The target was a YkgJ family cysteine cluster protein from a Bacteroidales bacterium.

Target sequence: MEKENALQNYIKMRDEVDAHCARLYALHSSHLNCGEGCDKCCMDFGIFPVEYYSIIEQASKDLTKGQQQTSEMDCPFLVDHRCVIYAARPIICRTQGLPLLFMGEEGWELSACELNFNQFDFGEFHQENTFPQDRYNSRLYLINKEFIETLAGKPYQPTDLIPLRQLFQKYLKH

Starting nanobody, numbered sequentially along the chain: DVQLVESGGGLVQPGGSLRLSCAASESIKGSNLLAWYRQGPGEQRELVAVILFFKFRDYADSVKGRFTISRDNAKNMVYLLMSNLRPEDTAVYYCNRDTNGPWGQGTQVTVSS

Co-folded model of the target and the binder:
Amino acid sequence: MEKENALQNYIKMRDEVDAHCARLYALHSSHLNCGEGCDKCCMDFGIFPVEYYSIIEQASKDLTKGQQQTSEMDCPFLVDHRCVIYAARPIICRTQGLPLLFMGEEGWELSACELNFNQFDFGEFHQENTFPQDRYNSRLYLINKEFIETLAGKPYQPTDLIPLRQLFQKYLKH
Amino acid sequence: DVQLVESGGGLVQPGGSLRLSCAASESIKGSNLLAWYRQGPGEQRELVAVILFFKFRDYADSVKGRFTISRDNAKNMVYLLMSNLRPEDTAVYYCNRDTNGPWGQGTQVTVSS
């Protein structure tokens, strides 16, 4: 499997995630307080290598538009309350603000942004009105596992995560 | 900042079993990826097992069918059940979570006849 084919599998999954998110944003619009300019969940996340390389492929010119942050926890690509790599965002950044449902050891667990769903009965959440976090997280892991096997020298293990600041630092210097 | 401490290693004969434990200083309920690694003499650290969230598990080919990873959020524990141990499983075993953070001291497993 060539490197480009593994990246295409990631992009296809990313497009499916975006379609789910668009449906859920429309479904829950009256309960969502996040909007353009909301940056409370923008952090220096660790991302899988397949996401890292996808951002390089899609947004390499935009990586130099980041800024040095005063905290290691802050995302370097958040500039003036906007994500400078928005179209190429990793999966974790795309599902922010939505109700995320996944199976825990004690049953279903729900995660939602504290700004949203403030007067919503959490008992009304179910599979059709939440994002299926488990399914896409498992797919992302497997796609990445396949992707890293295409890289010369086998530089990554399936569990390796790359902080977003590493993208910024790689393109910072001249 | 969660501290992870490995235990349960020891000397065991080929074919034997051990259960390794990884104790967290804080809740691991929010950790999406928990994994066991090992490093044998003169070797690089390699992934052994991963549990993604609560139900998806993956294993190195060399240990599939013999090792099982699990987590217990109520006890803040991650486990590695090792069965049918072989001399090549001799290594220091480490657990880790979600990040490329610092490694603990690990727990030694020695499989010797």
């Amino acid at each position: 499997m060539e490197k480009e084919n593994a990246l295409q599998n990631y992009i296809k999954m990313r497009d499916e995630v975006d379609a789910h998110c668009a449906r859920l944003y429309a479904l829950h619009s009256s309960h969502l307080n996040c909007g353009e300019g909301c940056d409370k969940c923008c952090m220096d996340f660790g991302i899988f290598p397949v996401e890292y390389y996808s951002i390089i492929e899609q947004a390499s010119k935009d990586l130099t538009k980041g800024q040095q942050q005063t905290s290691e926890m802050d995302c370097p690509f958040l500039v003036d309350h906007r994500c400078v790599i928005y179209a190429a965002r990793p999966i974790i950044c795309r599902t922010q603000g939505l109700p995320l449902l996944f199976m825990g050891e004690e049953g279903w667990e729900l995660s939602a942004c504290e700004l949203n769903f403030n007067q919503f009965d959490f008992g009304e959440f179910h599979q059709e009105n939440t994002f299926p976090q488990d399914r896409y997280n498992s797919r992302l892991y497997l796609i990445n596992k396949e992707f890293i096997e295409t890289l010369a020298g086998k530089p990554y293990q399936p569990t390796d995560l790359i902080p977003l600041r590493q993208l910024f630092q790689k393109y910072l210097k001249h | 900042d969660v501290q992870l401490v490995e235990s349960g290693g020891g000397l065991v004969q080929p074919g034997g079993s051990l259960r390794l434990s990884c104790a967290a200083s804080e809740s691991i309920k929010g950790s999406n990826l928990l994994a066991w690694y090992r490093q044998g003499p003169g070797e690089q650290r390699e992934l052994v097992a991963v549990i993604l969230f609560f139900k998806f598990r993956d294993y190195a080919d060399s240990v599939k069918g013999r090792f099982t990873i699990s987590r217990d959020n109520a006890k803040n524990m991650v486990y590695l059940l090792m069965s049918n141990l072989r001399p090549e499983d001799t290594a220091v075993y480490y657990c880790n979570r979600d990040t490329n953070g610092p490694w603990g001291q690990g727990t030694q497993v020695t499989v010797s006849s």

All structures here were predicted, and every binding outcome was computed from them rather than measured.

## Variant 1: K29Y and L33E

Both replacements fell in the binder's CDR1, where K29 grazed target E109 and L33 rested against target F48 and T159. The variant was predicted to underperform the starting design in binding and was set aside. No reliable pose emerged. A charged glutamate beside target F48 would plausibly be costly, although K29Y may have contributed.

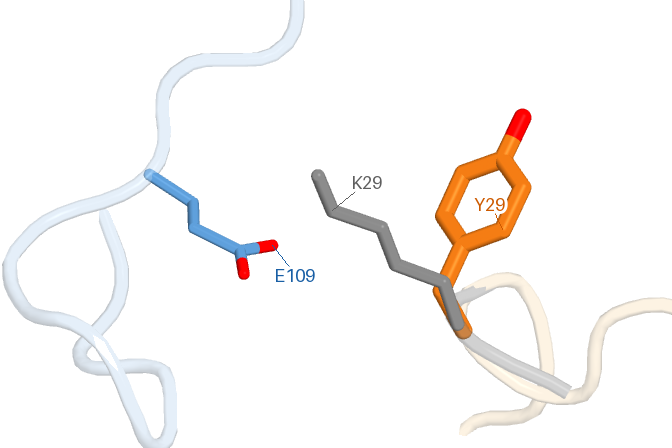
K29Y near target E109, overlaid on the earlier pose, with the old side chain gray, the new one orange and target residues blue. Throughout, dashed lines are the polar contacts of just the one model drawn; the text follows the consensus of the predictions, so the two can differ.

## Variant 2: F54N and F56V

In CDR2, binder F54 lay against target M103, G104 and E105, while F56 covered target S138, Y141 and L142. The prediction was reduced binding, and the pair was dropped. The variant could not be placed with confidence. Losing the broad surface of two aromatic rings probably hurt, but their shares could not be separated.

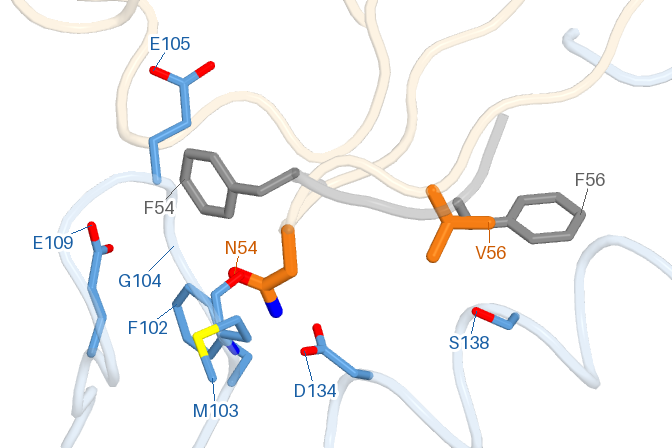
F54N and F56V overlaid on the earlier pose, near target F102, M103, G104, E105, E109, D134 and S138.

## Variant 3: S31Y and L33I

In CDR1, binder S31 had no stable contact with the target, and L33 touched target F48 and T159. Predicted affinity improved, making this the best design so far. Y31 made no lasting contact either, while I33 kept leucine's partners. Isoleucine stays nonpolar but branches nearer the backbone, which may have refined the fit, though an indirect effect of Y31 remained possible.

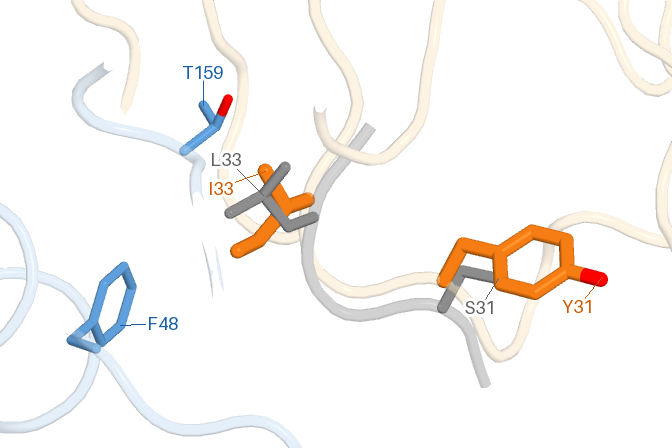
L33I and S31Y, shown with target F48 and T159.

## Variant 4: F56I and D58N

Binder F56 sat on target S138, Y141 and L142. Nearby in CDR2, D58 packed against target Y141, hydrogen-bonded to it and formed a salt bridge with target K145. The pair was strongly unfavorable for predicted binding and was not kept. No dependable pose was found. Isoleucine lacks a flat ring and asparagine lacks a charge, so either loss could have been responsible.

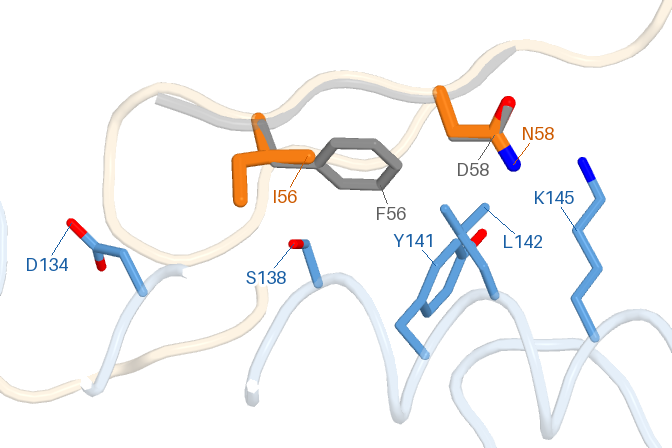
F56I and D58N overlaid on the earlier pose, near target D134, S138, Y141, L142 and K145.

## Variant 5: L52V and D58V

These CDR2 replacements involved two binder residues touching target Y141: L52, and D58, which also paired with target K145. Relative to the best design so far, modelled binding deteriorated sharply, and both were discarded. The pose was uncertain. Valine can supply neither aspartate's hydrogen bond nor its salt bridge, and at position 52 it may also have been too short.

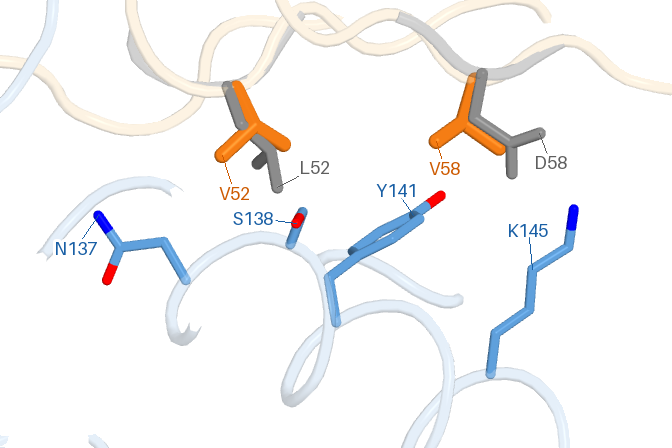
D58V and L52V overlaid on the earlier pose, near target N137, S138, Y141 and K145.

## Variant 6: N100L

Binder N100, in CDR3, made a hydrogen bond to the backbone of target L161. With leucine there, the binder was predicted to outperform the best design so far, and it took that place. L100 nestled against target L161 and P163. Both are nonpolar, so burying their surface was probably worth more than a hydrogen bond that had to compete with water.

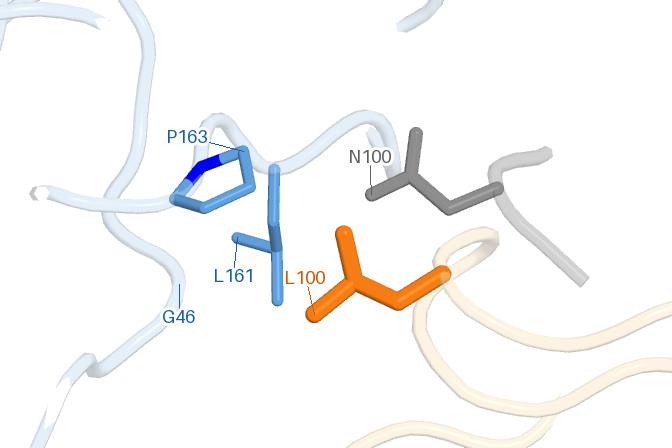
N100L beside target G46, L161 and P163.

## Variant 7: F56R

This replacement changed only binder F56, the CDR2 ring lying across target S138, Y141 and L142. The prediction called for greatly reduced binding, so phenylalanine stayed. No trustworthy pose was obtained. Arginine is large but flexible and charged, likely a poor match for a largely nonpolar patch. Unlike the earlier pairs, this variant showed that position 56 mattered by itself.

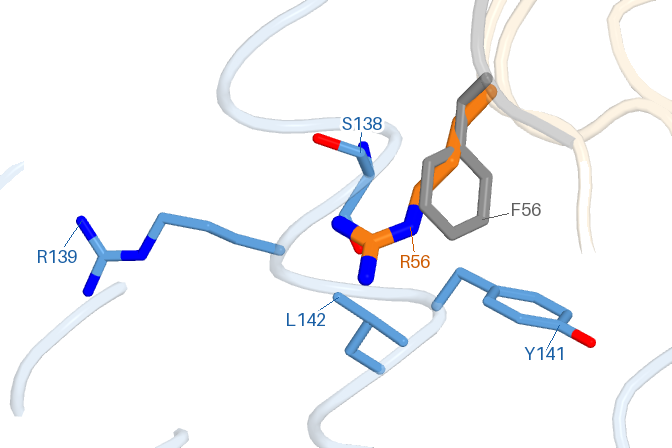
F56R overlaid on the earlier pose, near target S138, R139, Y141 and L142.

## Variant 8: V50L

Binder V50, in CDR2, fitted against target Y141 and T159. Leucine weakened predicted affinity substantially and was not adopted. L50 kept those partners and binder L52 gained contact with target N137. However, binder R45 lost its backbone hydrogen bond to target Q157, and F54 lost touch with target E105. The extra bulk may have shifted the binder, disturbing distant contacts.

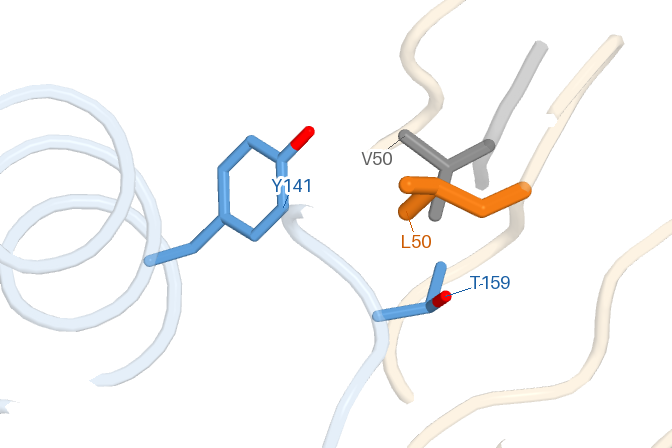
V50L beside target Y141 and T159.

## Variant 9: D58E and D98N

Binder D58 engaged target Y141 and K145, while D98, in CDR3, leaned on target L161. The computed effect on binding was highly unfavorable, and neither replacement was retained. The model gave no convincing pose. Glutamate preserves the charge but reaches farther, which may have spoiled the geometry at position 58. D98N, however, could also have been the cause.

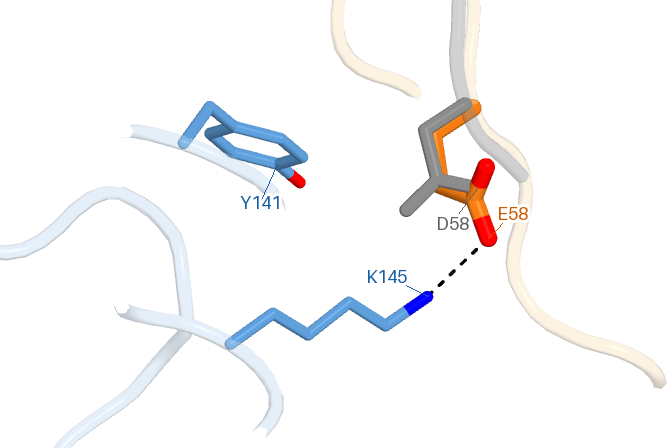
D58E beside target Y141 and K145.

## Variant 10: F56Y

This replacement added a hydroxyl to binder F56, whose ring contacted target S138, Y141 and L142. Predicted binding deteriorated relative to the best design so far, which stood. Y56 still lay on target Y141 and L142 but no longer on S138. Keeping a ring seemed to soften the loss compared with arginine, while the hydroxyl perhaps nudged it out of position.

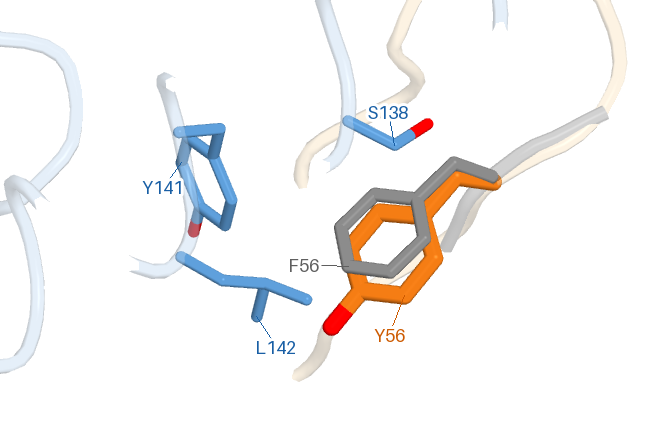
F56Y beside target S138, Y141 and L142.

## Variant 11: D98G

Binder D98, in CDR3, rested against target L161. The glycine variant outperformed the best design so far in modelled binding and succeeded it. G98 formed a hydrogen bond between its own backbone and that of target L161. Binder L100 also picked up target D160, and K55 picked up target D134. Removing the side chain probably let the backbones approach, and may have eased repulsion from target D160.

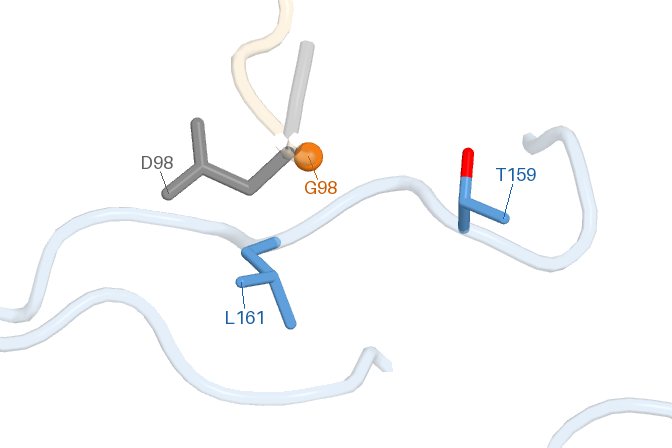
D98G beside target T159 and L161.

## Variant 12: F56R

Arginine was tried again at binder F56, the partner of target S138, Y141 and L142, now with G98 present. The prediction was a steep drop in binding, and the variant was dropped. Again no pose was reliable, suggesting that the change in CDR3 could not offset a charged residue on this patch.

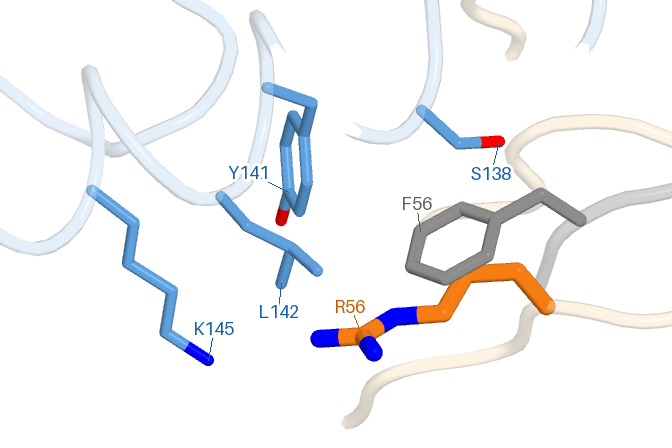
F56R beside target S138, Y141, L142 and K145.

## Variant 13: F54D and L100F

Binder F54, in CDR2, touched target G104 and E105, and L100, in CDR3, touched target D160. Together the replacements weakened predicted affinity and were not carried forward. D54 lay against target D134 instead, and F100 against target G46 and P163. Other contacts rearranged too, with binder F53 leaving target Q133 and N137 for G104. An aspartate near acidic target D134 and E105 was plausibly repelled, though the bulkier F100 may have shared the cost.

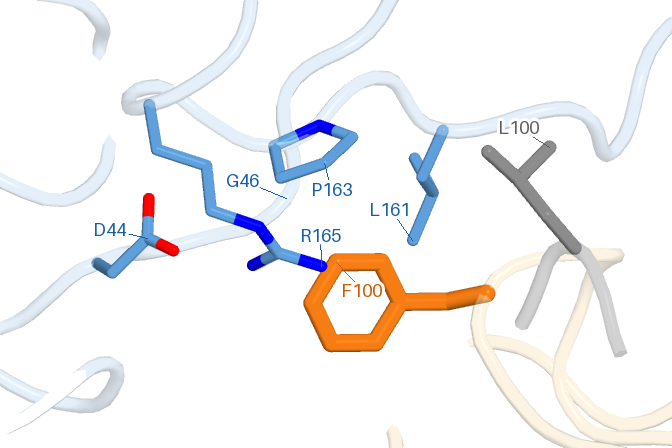
L100F with target D44, G46, L161, P163 and R165, the old binder overlaid on the new pose.

## Variant 14: T99S

Binder T99, in CDR3, had no persistent contact with the target. Serine was markedly unfavorable for predicted binding, so threonine remained. S99 hydrogen-bonded to target D160, and binder L47 and N73 gained backbone hydrogen bonds to target Q157 and E105, respectively. Binder L100 moved from target D160 to L161, and K55 left target D134. These contacts did not explain so large a loss; threonine may have helped shape the loop.

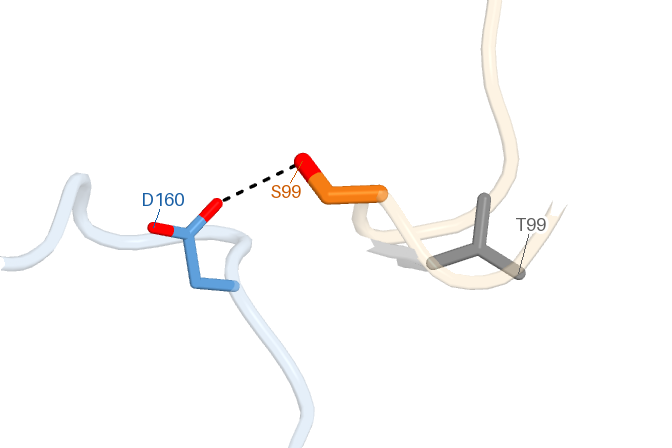
T99S beside target D160.

## Variant 15: F53G and F54Y

In CDR2, binder F53 contacted target F102, Q133 and N137, while F54 contacted target G104 and E105. Relative to the best design so far, computed binding improved, and both replacements were kept. G53 made no steady contact, and Y54 spanned target M103, G104 and E105. Binder N32 gained a hydrogen bond to target N137 and N73 a backbone one to target E105, while K55 left target D134. Glycine may have freed the loop to settle around the tyrosine, but neither replacement was tested alone.

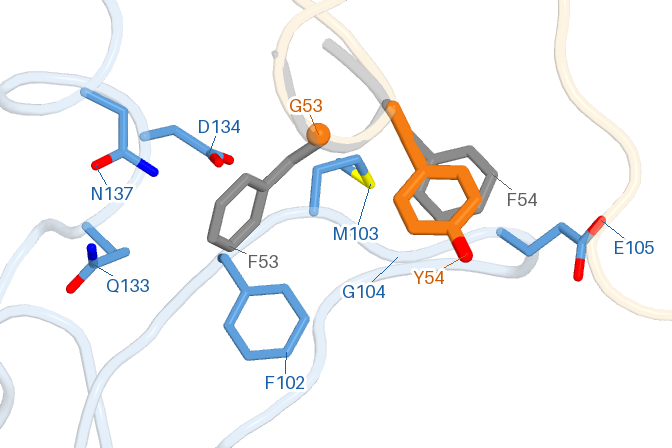
F54Y and F53G with target F102, M103, G104, E105, Q133, D134 and N137.

## The final design

Variant 15 was the best overall, carrying S31Y, L33I, F53G, F54Y, D98G and N100L. Its interface was confidently modelled, and its predicted binding was far better than that of the starting design.

Final sequence: DVQLVESGGGLVQPGGSLRLSCAASESIKGYNILAWYRQGPGEQRELVAVILGYKFRDYADSVKGRFTISRDNAKNMVYLLMSNLRPEDTAVYYCNRGTLGPWGQGTQVTVSS

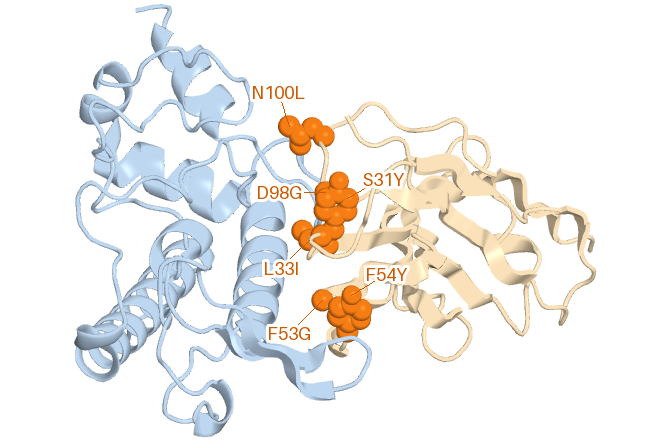
The whole final complex, with the target pale blue, the binder pale orange and side chains that differ from the start as orange spheres.

## What the target wanted

Against the target helix bearing S138, Y141, L142 and K145, the predictions favored phenylalanine at binder position 56, a compact valine at 50, and retention of L52 and D58. The evidence for the latter two came only from paired replacements.

Along the target's Q157 to P163 loop, they favored nonpolar isoleucine at binder position 33, glycine at 98 for backbone pairing, and leucine at 100, with framework Y37 and R45 supplying hydrogen bonds. Against target M103 to E105, they favored an aromatic residue at binder position 54, best as tyrosine alongside G53.

The predictions argued against arginine or even tyrosine at binder position 56, extra bulk at 50 and serine at 99. Less certainly, they also argued against acidic side chains at 33 and 54, and against changing the length or charge of D58.